# Substitutions in a nanobody designed against a putative Clostridium phage transglycosylase

The starting design is a 126-residue nanobody (VHH) with many leucines in its three binding loops, CDR1, CDR2 and CDR3. It has no reliably predicted position on its target, a putative phage transglycosylase from Clostridium (possibly a single domain of it). All structures and outcomes here are computed rather than measured, with binding changes reflecting how a structure prediction model rates each variant's interface.

Target sequence: MVSCNKCNKDFEIQIKTKYYYGIEVQYFICPHCNEKYTYAVIDDYIREKRKELNNIKEKIKQCTKEKQVNKLINEQRKIIRNMKQYSDDYVKRLELGTQ

Starting nanobody: EVQLVESGGGLVQAGDSLRLSCTASGRTLLIYDTAWFRQAPGKEREFVSVINRLLGTTDYADSVRGRFSISADSAKNTVYLQMNSLKPEDTAVYYCAVSDEVLLGPLSLAELYSHWGQGTQVTVSS

Here is the predicted structure of the unmutated complex.
Amino acid sequence: MVSCNKCNKDFEIQIKTKYYYGIEVQYFICPHCNEKYTYAVIDDYIREKRKELNNIKEKIKQCTKEKQVNKLINEQRKIIRNMKQYSDDYVKRLELGTQ
Amino acid sequence: EVQLVESGGGLVQAGDSLRLSCTASGRTLLIYDTAWFRQAPGKEREFVSVINRLLGTTDYADSVRGRFSISADSAKNTVYLQMNSLKPEDTAVYYCAVSDEVLLGPLSLAELYSHWGQGTQVTVSS
Repeated sequence: MVSCNKCNKDFEIQIKTKYYYGIEVQYFICPHCNEKYTYAVIDDYIREKRKELNNIKEKIKQCTKEKQVNKLINEQRKIIRNMKQYSDDYVKRLELGTQ
Repeated sequence: EVQLVESGGGLVQAGDSLRLSCTASGRTLLIYDTAWFRQAPGKEREFVSVINRLLGTTDYADSVRGRFSISADSAKNTVYLQMNSLKPEDTAVYYCAVSDEVLLGPLSLAELYSHWGQGTQVTVSS
């Protein structure tokens, strides 16, 4: 349950997806005023980083040394931080480009 | 596989505090986002709070912001929900949930979480 920033009415989010040449744009629409809210962009960069995180996860499962596990966890933190920033920046560029 | 157990619920008076715990079994170092949801009788499940275990970033539903605090203990595979200044409208079954993927979108969507606990009852009397 969220409140629409434009009309201030409450609604339940229903995720919608639109695809452009390997780019997945995830958004939802306020059912009261039809305002569109884009919240994530998933492209080849994001998909590759998700694969990289899964590979690190598998290495951690096989690792018995604490120092090596901590190094792998720190690598994951860096990747996750960069992915979140990248997606947020991309969403902002899409919003500006449509105005 | 990840299994989640909530604890710490109970019957309290308005204005009291409670601390809920969500303990995961298995190799939980790999869980990214852990959230609390709640469901009152006859109502839909609603988002309460979320923490990213690796980054430490948090978010809250507006109805609990300033009263509830989420935290994680990296050594104990446990996420806590500290609930202060409890109100009768906080009465619900509280569930913890985790994601098996890094979440980029609205973390308040229950559909994004793949593993759920069985819940713990919180009852706040006036």

Residues are numbered sequentially along each chain, not by an antibody scheme. Each mutant is made from, and compared with, the template: the best design up to that point.

## L30K

L30K, in CDR1, weakens predicted binding. It replaces a hydrophobic side chain with a positively charged one, but neither version docks reliably, so no contact explains the loss. The starting design remains the template.

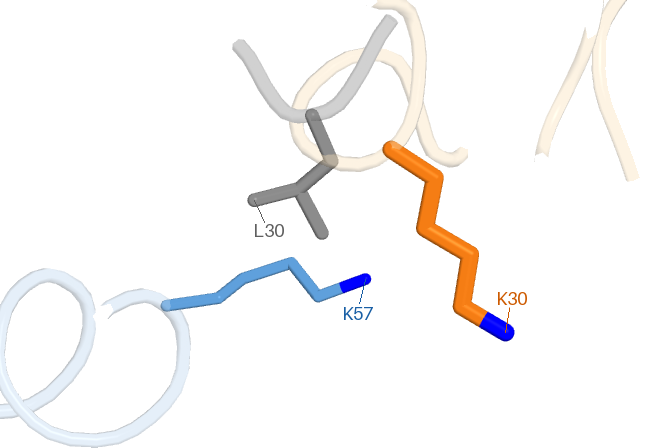
L30K near target Lys57, with the old binder overlaid on the new pose; in the close-ups, old side chains are gray, new ones orange and target residues blue. Each close-up shows one of several predicted models, with close polar atoms joined by dashes; the description keeps to bonds found in a majority of the models.

## L104E

Predicted binding is weaker with L104E, which puts a negative charge into CDR3. The placement is uncertain before and after, leaving it unclear what either side chain faces. Leu104 stays.

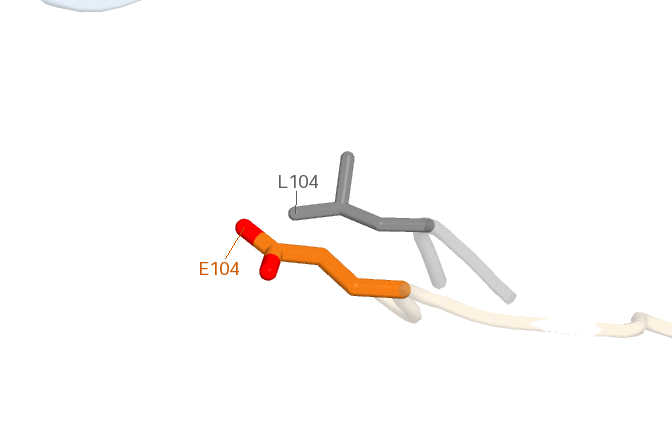
L104E, with the old binder overlaid on the new pose and no target residue near enough to draw.

## V102L and G105Y

Together, V102L and G105Y give weaker predicted binding. Both add bulk to CDR3, and the tyrosine also removes the backbone freedom of a glycine. No dependable pose emerges, and the loss cannot be assigned to either substitution. Neither is kept.

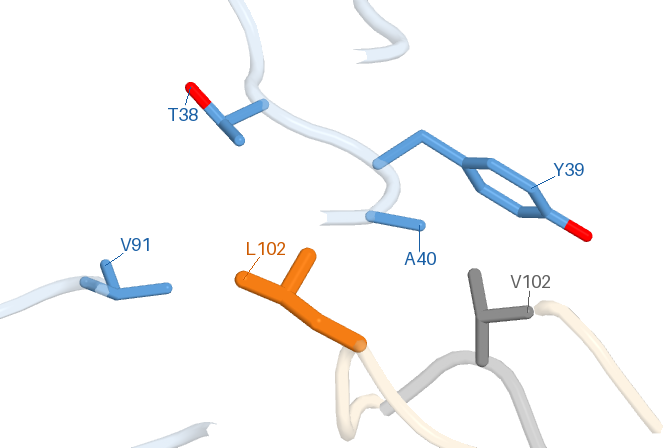
V102L with target Thr38, Tyr39, Ala40 and Val91, the old binder overlaid on the new pose.

## L55K

L55K lowers the predicted binding strength. This CDR2 substitution trades a branched hydrocarbon for a flexible, charged side chain. The nanobody still has no settled position from which to read a cause, and Leu55 is retained.

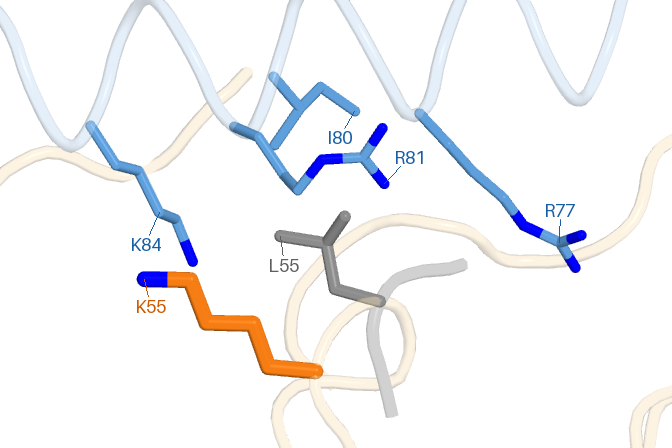
L55K with target Arg77, Ile80, Arg81 and Lys84.

## G105M and L109Y

The mutant carrying G105M and L109Y is predicted to bind more weakly. Both CDR3 side chains grow, but the docking stays too uncertain to show whether crowding is responsible. The template is unchanged.

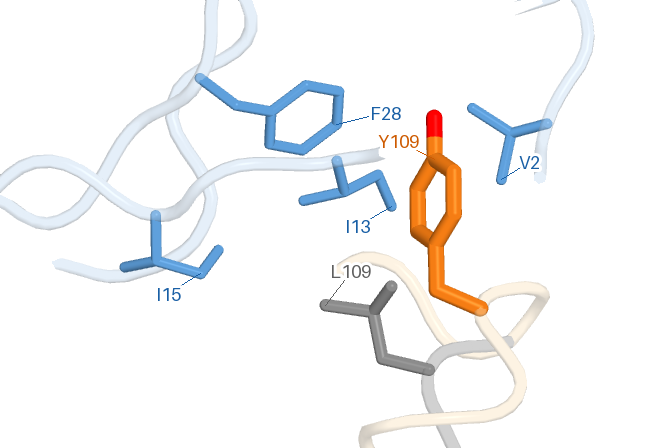
L109Y with target Val2, Ile13, Ile15 and Phe28.

## L29F

L29F leaves predicted binding about the same. This CDR1 position stays hydrophobic while gaining an aromatic ring, and the pose remains unresolved. The substitution is not carried forward.

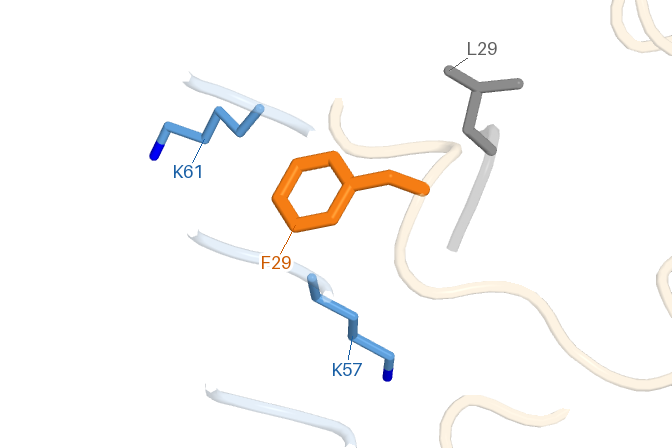
L29F near target Lys57 and Lys61, with the old binder overlaid on the new pose.

## L104A and L109V

Combining L104A with L109V weakens predicted binding. Both trim hydrophobic surface from CDR3, but their effects cannot be separated, and there are no trustworthy contacts to compare. Both leucines stay.

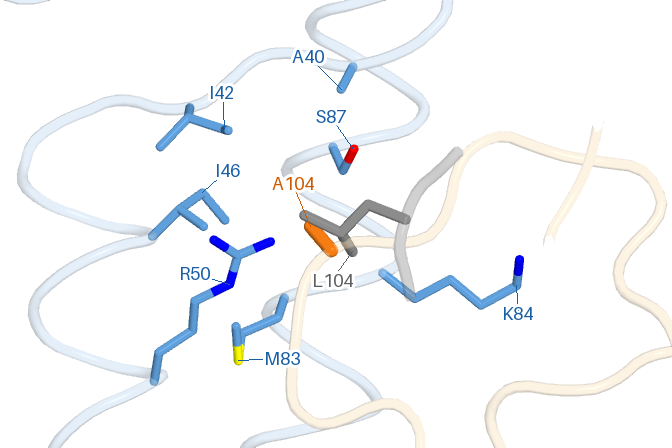
L104A among target residues including Ile46, Met83, Lys84 and Ser87.

## L54Y and L103I

With L54Y and L103I, predicted binding is stronger, and the nanobody takes up a well-defined pose. In CDR2, Tyr54 lies against Ile73, Gln76, Arg77 and Ile80 of a target helix, and its backbone forms a hydrogen bond to Arg77. In CDR3, the backbone of Ile103 hydrogen-bonds to target Lys84.

Tyrosine plausibly suits this surface because its broad ring can cover the isoleucines while its hydroxyl tolerates polar neighbors. Isoleucine, branched close to the backbone, may steady CDR3. Neither substitution is tested alone, so the gain belongs to the pair, and this mutant becomes the template.

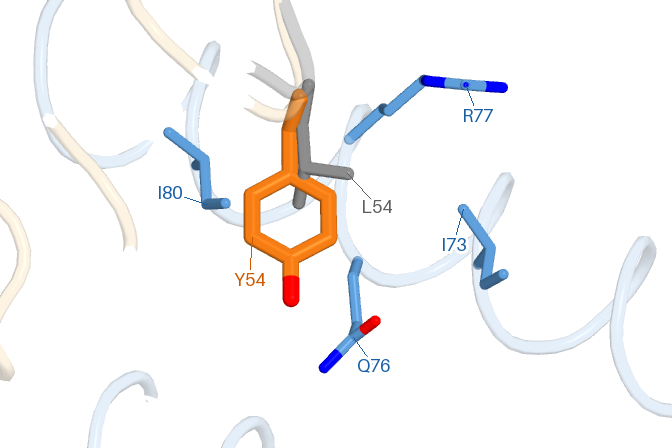
L54Y with target Ile73, Gln76, Arg77 and Ile80.

## V102F and L104S

Predicted binding is far weaker after V102F and L104S. In the template, Val102 rests on target Ile80, Met83 and Lys84, and Leu104 on Ile46, Met83, Lys84 and Ser87. The mutant loses this defined pose. Phenylalanine may be too large for the valine's place, and serine too small and polar to cover the leucine's patch; either or both could be responsible. The pair is discarded.

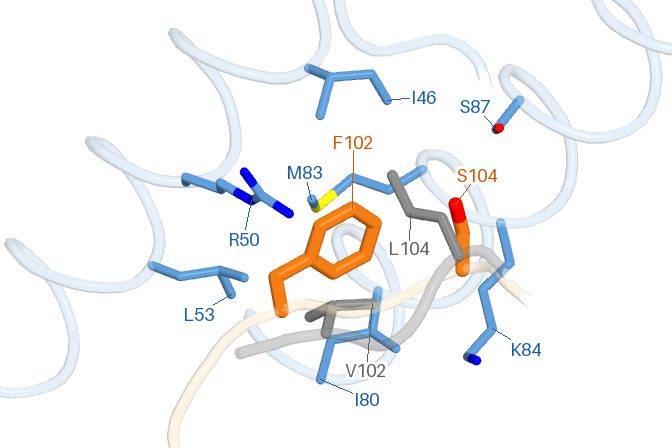
L104S and V102F overlaid on the earlier pose, among target residues including Ile46, Ile80, Met83 and Lys84.

## G105R

G105R is predicted to weaken binding. Gly105 in CDR3 only grazes Tyr39 and Ala40 on a target strand, and with arginine the docking becomes uncertain. The loop may need glycine's small size or flexibility here, which would also fit the earlier mutants containing G105Y and G105M. Gly105 stays.

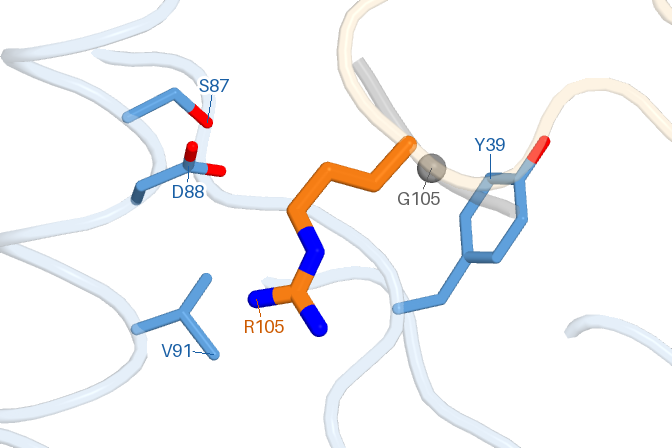
G105R with target Tyr39, Ser87, Asp88 and Val91.

## L107F

Weaker predicted binding follows L107F. Leu107 in CDR3 makes only glancing contact with target Lys84, yet the phenylalanine mutant has no reliable pose. So marginal a contact hardly explains the result, although a larger ring could disturb the loop. The template stands.

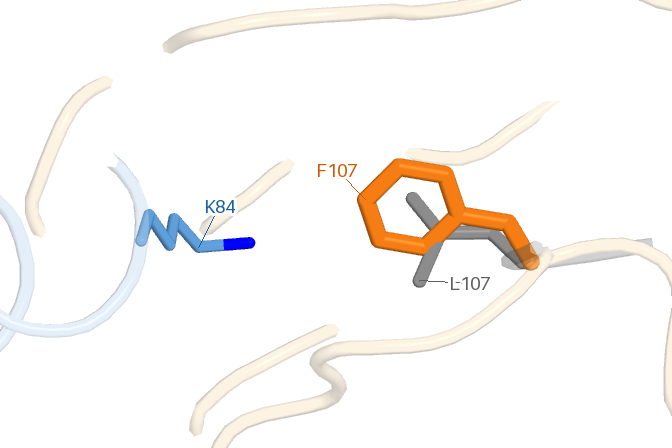
L107F beside target Lys84.

## L107G and L112I

L107G and L112I make predicted binding far stronger. Gly107 gives up the leucine's marginal contact with target Lys84. Where Leu112 lay against target Ile15, Ile112 lies against Tyr39, and the backbone of the nanobody's Pro106 gains a hydrogen bond to that same tyrosine. Elsewhere, Leu30 loses its contact with target Lys57, and Leu104 no longer rests on Lys84.

These shifts suggest that CDR3 settles more snugly onto the Tyr39 strand, perhaps helped by glycine's flexibility. The two substitutions are not separated, and both enter the template.

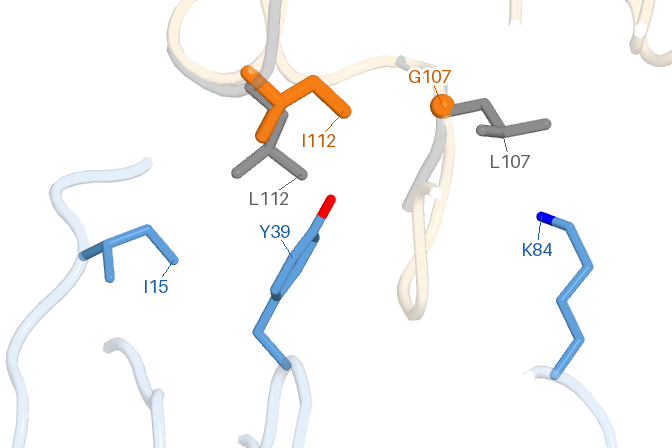
L112I and L107G with target Ile15, Tyr39 and Lys84.

## L109A

L109A strengthens predicted binding. Leu109 contacts target Ile13, Ile15 and Tyr39; the alanine keeps Ile13 and Tyr39 but no longer reaches Ile15. Meanwhile, the nanobody's Pro106 gains a contact with Ile13, so the shorter side chain probably lets CDR3 sit closer. The earlier loss with L109V does not contradict this, since that mutant also carried L104A and came from a different template. Ala109 is carried forward.

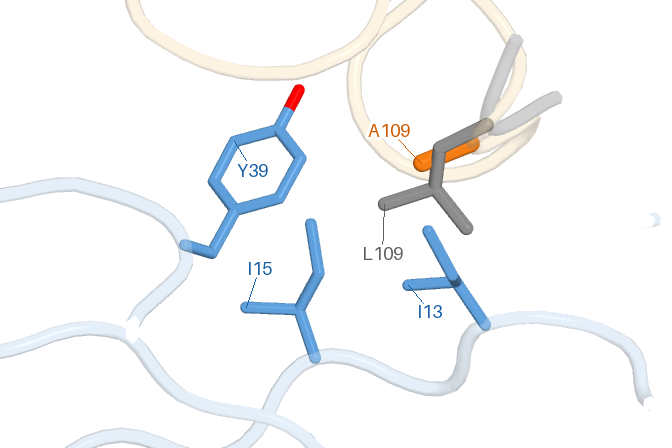
L109A with target Ile13, Ile15 and Tyr39.

## Y54I and L55F

The Y54I and L55F mutant has far weaker predicted binding. In the template, Tyr54 covers target Ile73, Gln76 and Ile80 and makes its backbone hydrogen bond to Arg77, while Leu55 lies against Ile80, Arg81 and Lys84. The mutant cannot be placed reliably. Both new residues are hydrophobic, which suggests that shape matters along this helix, though the pair does not reveal which position is more sensitive. Neither substitution is kept.

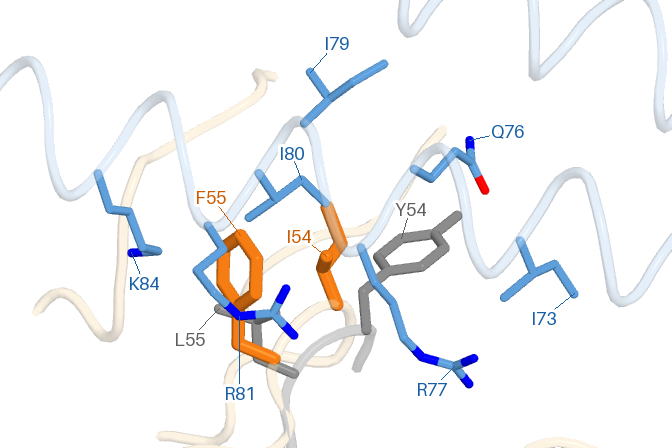
L55F and Y54I overlaid on the earlier pose, with target residues including Ile73, Gln76, Ile80, Arg81 and Lys84.

## L104E

On the current template, L104E leaves predicted binding far weaker. Leu104 sits against target Ile46, Met83 and Ser87, and the defined pose disappears with glutamate. Burying a carboxylate on this largely nonpolar patch is probably costly. Losses in the mutants with alanine or serine here are also consistent with a need for a sizable hydrophobic side chain. Leu104 is retained.

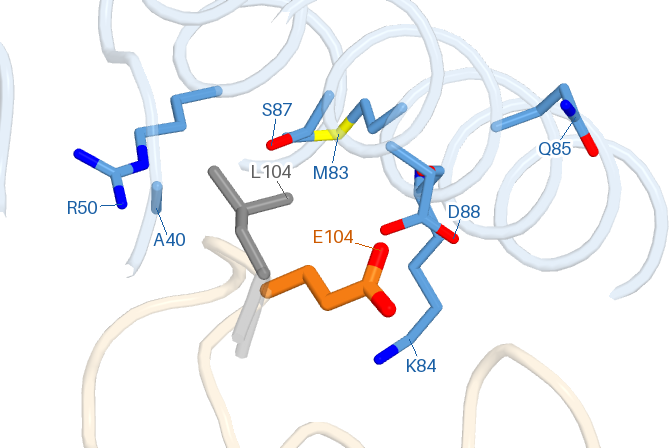
L104E overlaid on the earlier pose, near target residues including Arg50, Met83, Lys84 and Ser87.

## R27Q

Predicted binding is stronger with R27Q. Arg27 in CDR1 holds a positive charge close to that of target Lys61, whereas the neutral Gln27 makes no consistent contact with the target. The gain therefore seems to come from relieving repulsion. The substitution is kept.

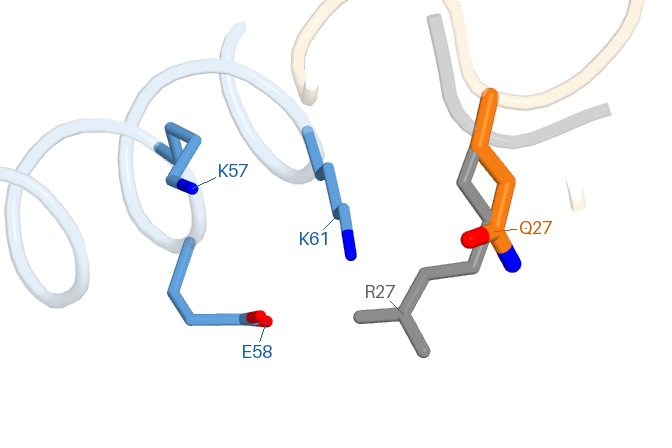
R27Q with target Lys57, Glu58 and Lys61.

## The resulting design

The R27Q mutant is the best design overall. It carries R27Q, L54Y, L103I, L107G, L109A and L112I, has a confidently modelled interface, and is predicted to bind far more strongly than the starting design.

Final nanobody: EVQLVESGGGLVQAGDSLRLSCTASGQTLLIYDTAWFRQAPGKEREFVSVINRYLGTTDYADSVRGRFSISADSAKNTVYLQMNSLKPEDTAVYYCAVSDEVILGPGSAAEIYSHWGQGTQVTVSS

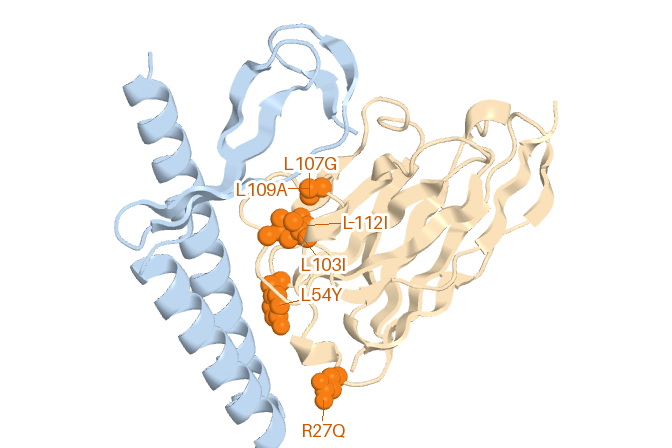
The whole final complex, with the target pale blue, the binder pale orange and side chains that differ from the start as orange spheres.

## What the target wants from a binder

On the target's helices, the predictions favor hydrophobic side chains of well-matched shape. The nanobody's Tyr54, Leu55 and Val102 surround target Ile80, and Leu104 covers Ile46 and Met83. The best-supported choices are tyrosine at 54, leucine at 55 and 104, and valine at 102, with backbone hydrogen bonds from Tyr54 and Ile103 to target Arg77 and Lys84. CDR1 extends the surface, placing Leu29 on target Ile60 and Tyr32 on Leu53 and Ile80.

Around target Ile13, Ile15 and Tyr39, the predictions favor a compact CDR3, with glycine at 105 and 107, alanine at 109 and isoleucine at 112, although the choices at 107 and 112 are supported only as a pair. The nanobody's Pro106 both rests on and hydrogen-bonds to Tyr39. Its Glu111 hydrogen-bonds to the backbone of target Ile15 and, back on the helices, its Glu101 forms a salt bridge with target Arg50, though neither glutamate is tested by substitution.

The predictions disfavor charge at nanobody position 104, lysine at 30 or 55, bulk at 105, 107 or 109, and a positive side chain at 27, next to target Lys61.